Target, a DUF6968 family protein from Brevibacterium aurantiacum: MFTHIFYSHFHGASVRVSMDRPQQQHDGDYYCTVNIQCAKAEVDTSMNAYGVDPFQAIEAAVTIARAQMKHMDPELIVS

Starting design, a 90-residue minibinder: MQRLLIDAVVIPRSGAPDRNARPREASDEFTADLSDRAAVVAAGKRIARERHGLDTDGPEPEFLQESPYLVVVEVDTIEHNIFFFVSPAR

Predicted structure:
């Protein structure tokens, strides 16, 4: 599991982002679970990013995590 | 009514024609109440159709997060795993 904590100036609070390592489903696809928490903003979101192999699932999870971070603090994420 | 930022992220599933394609993301802004589920879903489906070329009319959207500051919607199709991230634009 990877965890990153950053301060959102937009919400005036810390945001916790975590990503689990890839795991395989019974149907053969891989997924990474991404979780984002910020109590002050009433955010606690869990998402599964899917891929046909572990690396594709990681790339999908990173994409989702960065999109969510942008929506928590647009000033910290430059596209 | 408020100005909202939306990002639509599209991830291919194993059933997609190009299942090895990279995730795609498109951004837009629109005006609505963030609490208006129908407006949020309509905006996300419009972006998916216009920017990603995807028809999302069949699957029922799932709201993964709903707060005054962030709405996250997931739409799973046979071919794609789609997320809409919606928040106030400022």
């Amino acid at each position: 599991m990877f965890t990153h904590i950053f301060y959102s100036h937009f919400h005036g609070a810390s945001v916790r982002v975590s990503m689990d390592r890839p795991q395989q489903q019974h149907d053969g696809d891989y997924y990474c679970t991404v979780n984002i928490q910020c109590a002050k903003a009433e955010v606690d979101t869990s998402m599964n990013a899917y891929g046909v192999d572990p690396f594709q699932a990681i790339e999908a999870a990173v994409t989702i995590a960065r999109a969510q971070m942008k929506h928590m603090d647009p000033e910290l994420i430059v596209s | 009514m408020q100005r909202l930022l939306i990002d639509a992220v599209v991830i291919p599933r194993s059933g997609a024609p190009d299942r090895n394609a990279r995730p795609r993301e498109a951004s837009d802004e629109f005006t609505a109440d963030l609490s208006d589920r129908a407006a949020v879903v309509a905006a996300g489906k419009r972006i998916a159709r216009e920017r990603h070329g995807l028809d999302t009319d069949g699957p029922e959207p799932e709201f993964l997060q709903e707060s005054p500051y962030l709405v996250v919607v997931e739409v799973d199709t046979i071919e794609h795993n789609i997320f809409f991230f919606v928040s106030p634009a400022r």

The target site pairs a helical face, running from Q56 to H71, with a strand that includes V43, T45 and M47. The binder meets it with a sheet and a long loop. All structures and binding outcomes here are computed, not measured.

## Mutant 1: D7T + R22W

Problem: Binder D7 forms a salt bridge with target K70 and a hydrogen bond with H71, while binder R22 pairs with target E59. What if both charges go?

Solution: The prediction is level, so the starting design remains the current lead. T7 keeps the hydrogen bond and W22 rests against E59. Neither salt bridge seems essential here.

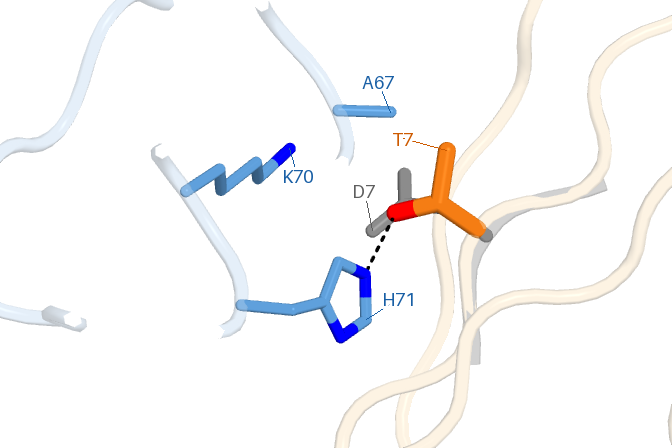
D7T beside target A67, K70 and H71, with old side chains gray, new ones orange and target residues blue. Throughout, dashed lines are the polar contacts of just the one model drawn; the text goes by what most predictions agree on, which may be fewer bonds.

## Mutant 2: A21V + Q65I

Problem: Binder A21 grazes target Q56, and binder Q65 hydrogen-bonds to target T45 and the nearby backbone. Do greasier replacements suit them?

Solution: Predicted binding hardly moves, and the lead stays. V21 meets Q56, while I65 still covers V43 and T45. Added packing may offset the lost hydrogen bonds.

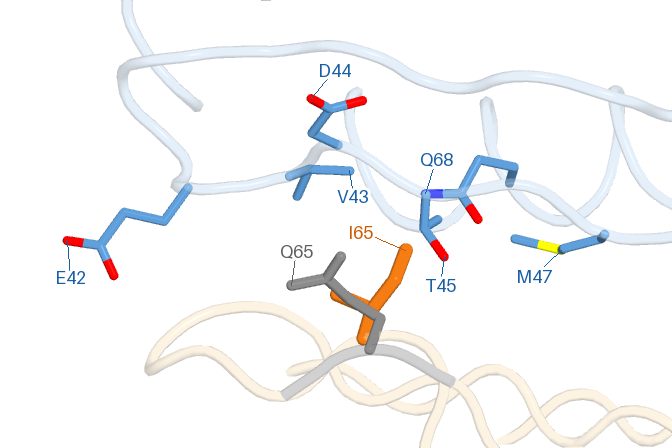
Q65I beside target E42 through T45, M47 and Q68.

## Mutant 3: N20G + R51E + H52F + Q65N

Problem: Binder N20 skims target V52 and Q56, binder R51 and H52 make no lasting contact, and Q65 bonds to the target strand. How does changing all four fare?

Solution: This mutant comes out ahead in the prediction and becomes the current lead. G20's backbone bonds to target Q56, and N65 keeps the bonds to D44 and T45. Glycine's flexibility may help the loop settle, but no edit is isolated.

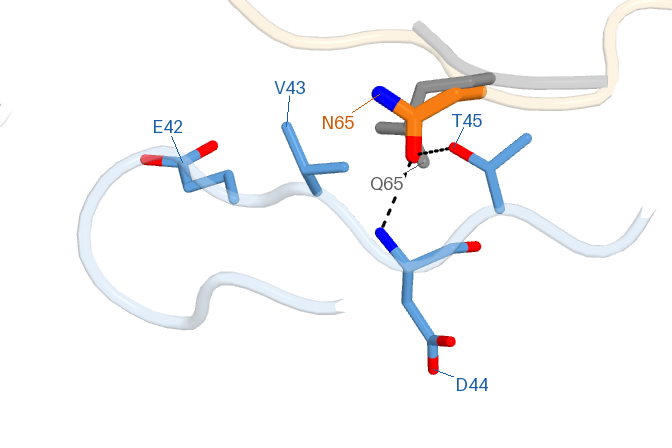
Q65N beside target E42 through T45.

## Mutant 4: D7W + F85M

Problem: Binder D7 pairs with target K70, and binder F85 nestles among target M47, I64, A67, Q68 and H71. Can the aromatic bulk move from one position to the other?

Solution: The mutant falls far behind in the prediction. W7 reaches A67 but forms no salt bridge, and M85 misses M47 and I64. An underfilled hydrophobic patch is one plausible cause.

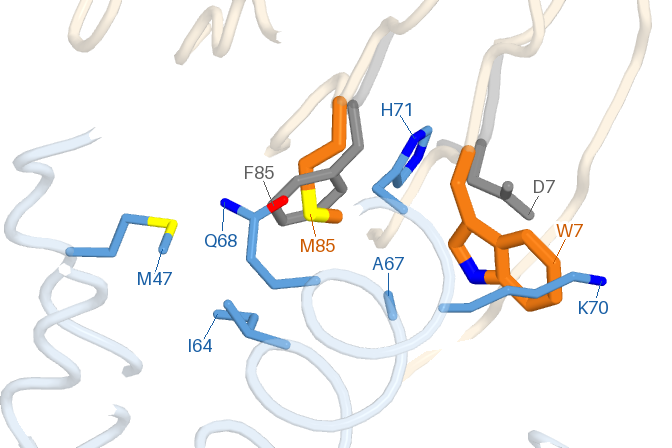
F85M and D7W near target M47, I64, K70 and H71.

## Mutant 5: D7E + R22Q

Problem: Binder D7 and R22 bridge to target K70 and E59. What about a longer acid and a neutral amide?

Solution: The prediction puts it far behind. E7 keeps its salt bridge but loses the H71 hydrogen bond, while Q22 hydrogen-bonds to E59. Since R22's charge was dispensable earlier, suspicion falls on the longer acid.

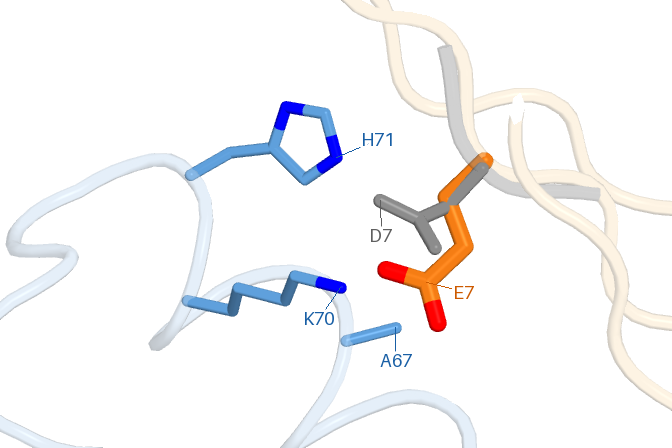
D7E beside target A67, K70 and H71.

## Mutant 6: D7E + S14T + E25D + Y69L

Problem: Binder D7, S14, E25 and Y69 touch target K70 and H71, D29, T63, and H11 and A41, respectively. Are fairly conservative swaps tolerated?

Solution: Together they land far behind in the prediction. T14 and L69 keep those partners, but D25 leaves T63 and E7 again lacks the H71 bond. The altered reach of either acid could be responsible.

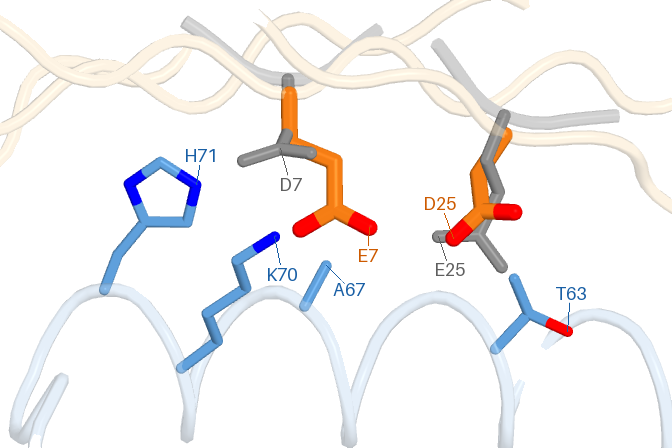
D7E and E25D near target T63, A67, K70 and H71.

## Mutant 7: D7K + Y69I

Problem: Binder D7 faces target K70, and binder Y69 leans on target H11 and A41. What do a charge reversal and a branched side chain do?

Solution: Predicted binding drops far behind the lead. I69 adds contact with target V43, but K7 loses both polar links. Repulsion from K70 may contribute.

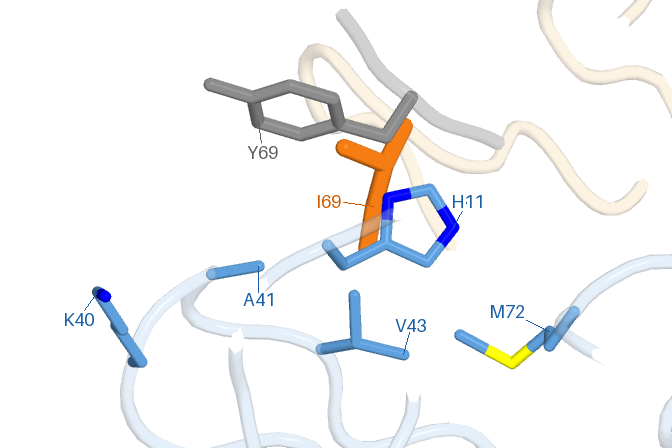
Y69I among target H11, K40, A41, V43 and M72.

## Mutant 8: M1P + P68Y

Problem: Binder M1 has no stable target contact, and binder P68 only brushes target E42. Do these loop positions matter?

Solution: The pair comes out ahead in the prediction and takes over as current lead. Y68 lies against E42, and neighboring Y69 now reaches target M72. The larger ring probably adds useful surface, though P1 may contribute.

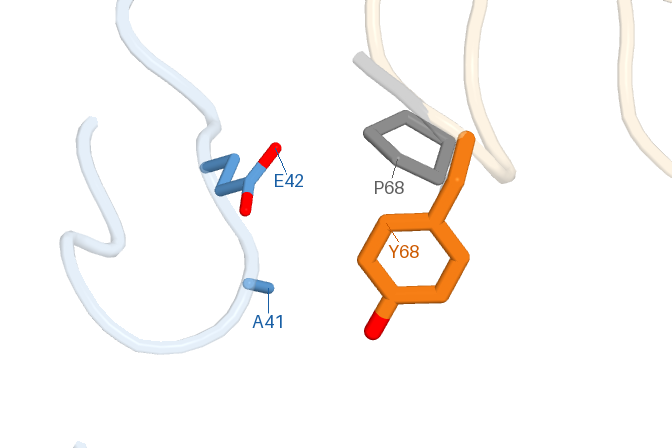
P68Y beside target A41 and E42.

## Mutant 9: R13N + P23D + Y69F + N81D

Problem: Binder R13 bridges to target D27 and D29 and, like binder N81, touches Y50. Binder P23 sits on target E59, A60 and T63, and Y69 bonds to target H11. Can all four change?

Solution: The result is far behind in the prediction, with no reliable binding pose. Contacts therefore cannot explain it, though removing a positive charge and adding acids plausibly suits this acidic region poorly.

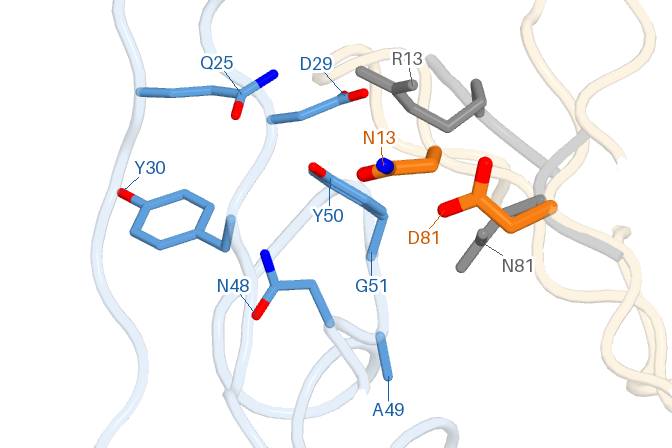
R13N and N81D overlaid on the lead's pose, near target D29, N48 and Y50.

## Mutant 10: N81P + F83D

Problem: Binder N81 touches target Y50, and binder F83 covers target M47 and I64. Will their strand accept proline and aspartate?

Solution: It finishes far behind in the prediction, again without a trustworthy pose. Proline can disrupt a strand, and burying a charge is costly, so either edit could be responsible.

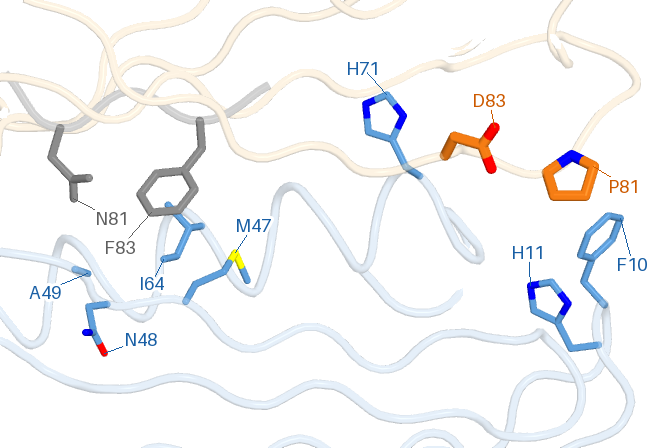
F83D and N81P overlaid on the lead's pose, near target M47, A49 and I64.

## Mutant 11: L5V + D7N + A21F + P23S

Problem: Binder L5 and D7 meet target H71, with D7 also bridging to K70. Binder A21 grazes target Q56, and P23 rests on E59, A60 and T63. How does this reshaping fare?

Solution: The prediction leaves it far behind. N7 keeps the H71 bond, but S23 loses E59, and binder R13 loses its salt bridges and Y50 contact. A displaced loop may be the cost.

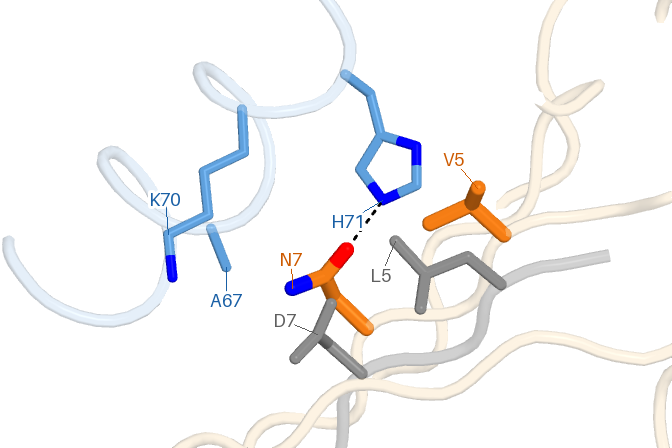
D7N and L5V near target A67, K70 and H71.

## Mutant 12: L5Y + V9L + A21I + Y69K

Problem: Binder L5 touches target H71, V9 touches T63 and I64, A21 skims Q56, and Y69 contacts H11, A41, V43 and M72. What do three larger residues and a lysine bring?

Solution: This combination trails far behind in the prediction. L9 gains target A67, but Y5 hardly meets H71, and K69 retains only H11 while bonding to F10's backbone. Crowding or the new charge could matter, but the contacts don't settle it.

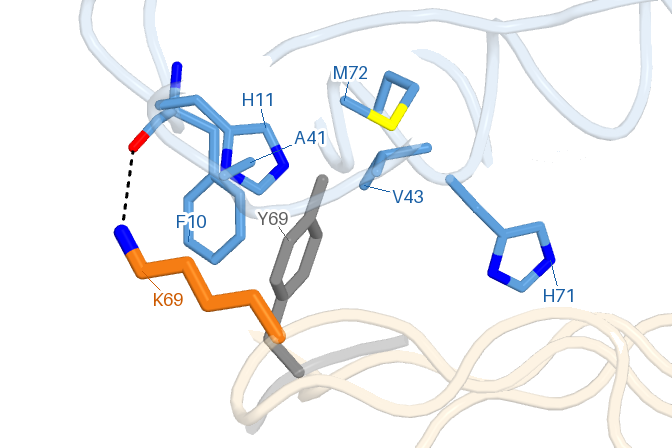
Y69K among target F10, H11, A41, V43, H71 and M72.

## Mutant 13: A21Y + R22K + L64N + L70Q

Problem: Binder A21 and L64 touch the target only lightly, and R22 pairs with target E59. Binder L70 sits against target V43, Q68 and M72. Does more polarity fit?

Solution: It comes out behind in the prediction. K22 forms no salt bridge, and Q70 bonds to Q68 but abandons V43 and M72. That bond may be poor compensation for hydrophobic packing.

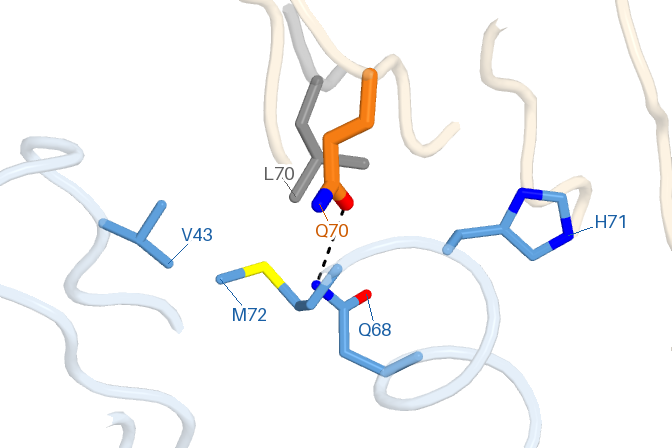
L70Q among target V43, Q68, H71 and M72.

## Mutant 14: E25D + R90Y

Problem: Binder E25 touches target T63, and binder R90 touches target P74. What about a shorter acid and a terminal ring?

Solution: In the prediction, the pair falls behind. Y90 moves to target F10, D25 loses T63, and binder R13's salt bridges disappear. These losses likely outweigh the new contact.

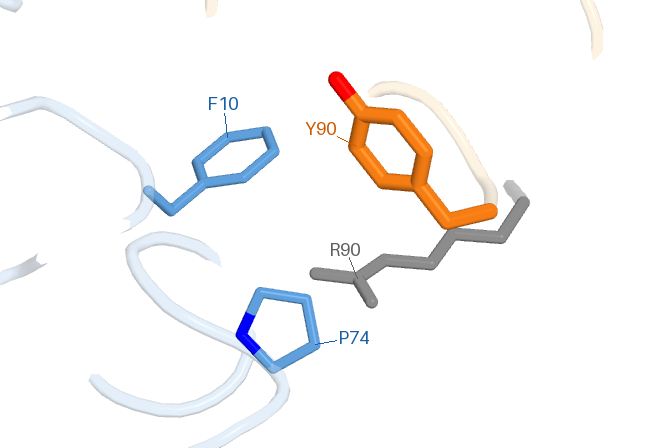
R90Y near target F10 and P74.

## Mutant 15: R22K + S27P + Y69L + F83Y

Problem: Binder R22 pairs with target E59, S27 skims K70, Y69 bonds to H11, and F83 covers M47 and I64. What follows when all four are swapped?

Solution: The prediction is roughly a tie, and the lead stands. K22 loses the salt bridge and L69 the hydrogen bond. Y83 keeps its packing and bonds to target N48's backbone, suggesting that this spot accommodates a hydroxyl on the ring.

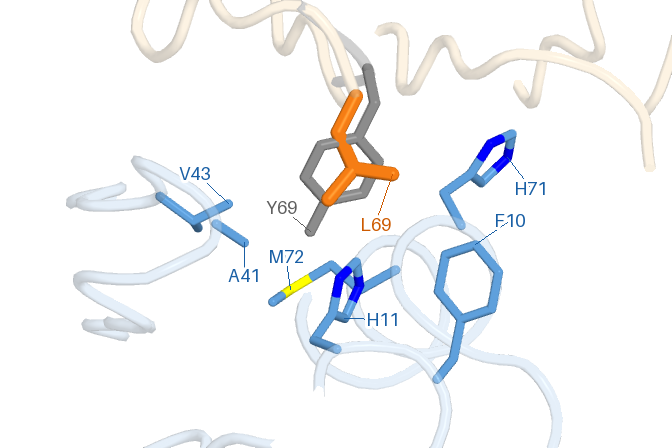
Y69L among target F10, H11, A41, V43, H71 and M72.

## Mutant 16: I47V + Y69N

Problem: Binder I47 sits in a helix with no persistent target contact, while Y69 touches target H11, A41, V43 and M72. What happens when both shrink?

Solution: The mutant comes out ahead in the prediction and becomes the current lead. V47 stays off the interface, and N69 only grazes target F10, H11 and A41. The contacts don't explain the gain.

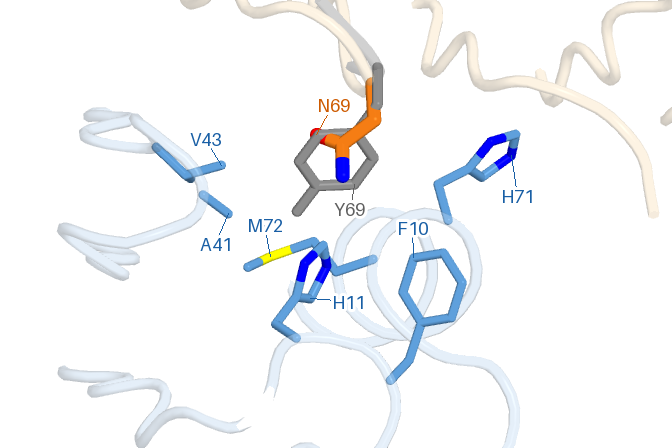
Y69N among target F10, H11, A41, V43, H71 and M72.

## What this target wants

Mutant 16 is the best design overall, far ahead of the start in the prediction and with a confidently modelled interface. It carries M1P + N20G + I47V + R51E + H52F + Q65N + P68Y + Y69N.

Final design: PQRLLIDAVVIPRSGAPDRGARPREASDEFTADLSDRAAVVAAGKRVAREEFGLDTDGPEPEFLNESYNLVVVEVDTIEHNIFFFVSPAR

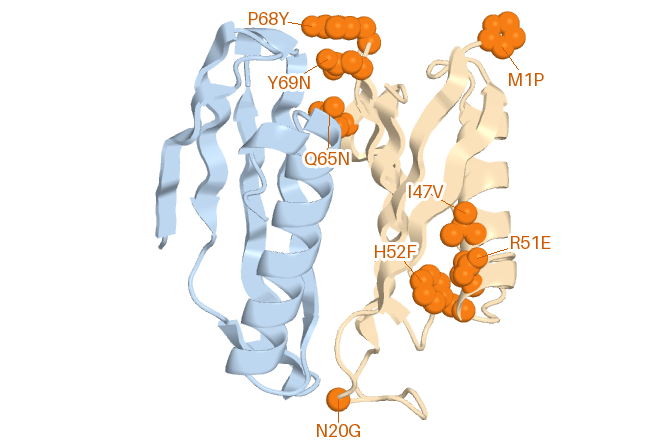
The final complex, with the target pale blue, the binder pale orange and side chains that differ from the start as orange spheres.

Because edits came in groups, individual preferences remain inferences. The predictions favor a hydrophobic center, with aromatic rings at binder 83 and 85 over target M47 and I64, and leucine at binder 70 against target V43 and M72.

Around that center, they favor a short hydrogen-bonding residue at binder 7 for target H71, arginine at 13 for target D27 and D29, proline at 23 on the target helix, and glutamate at 25 to reach target T63. G20, N65 and Y68 arrive in improved designs, while positions 22 and 69 tolerate several side chains.

The predictions argue against long or bulky residues at binder 7, acids near the target's acidic loop or hydrophobic patch, and proline at binder 81.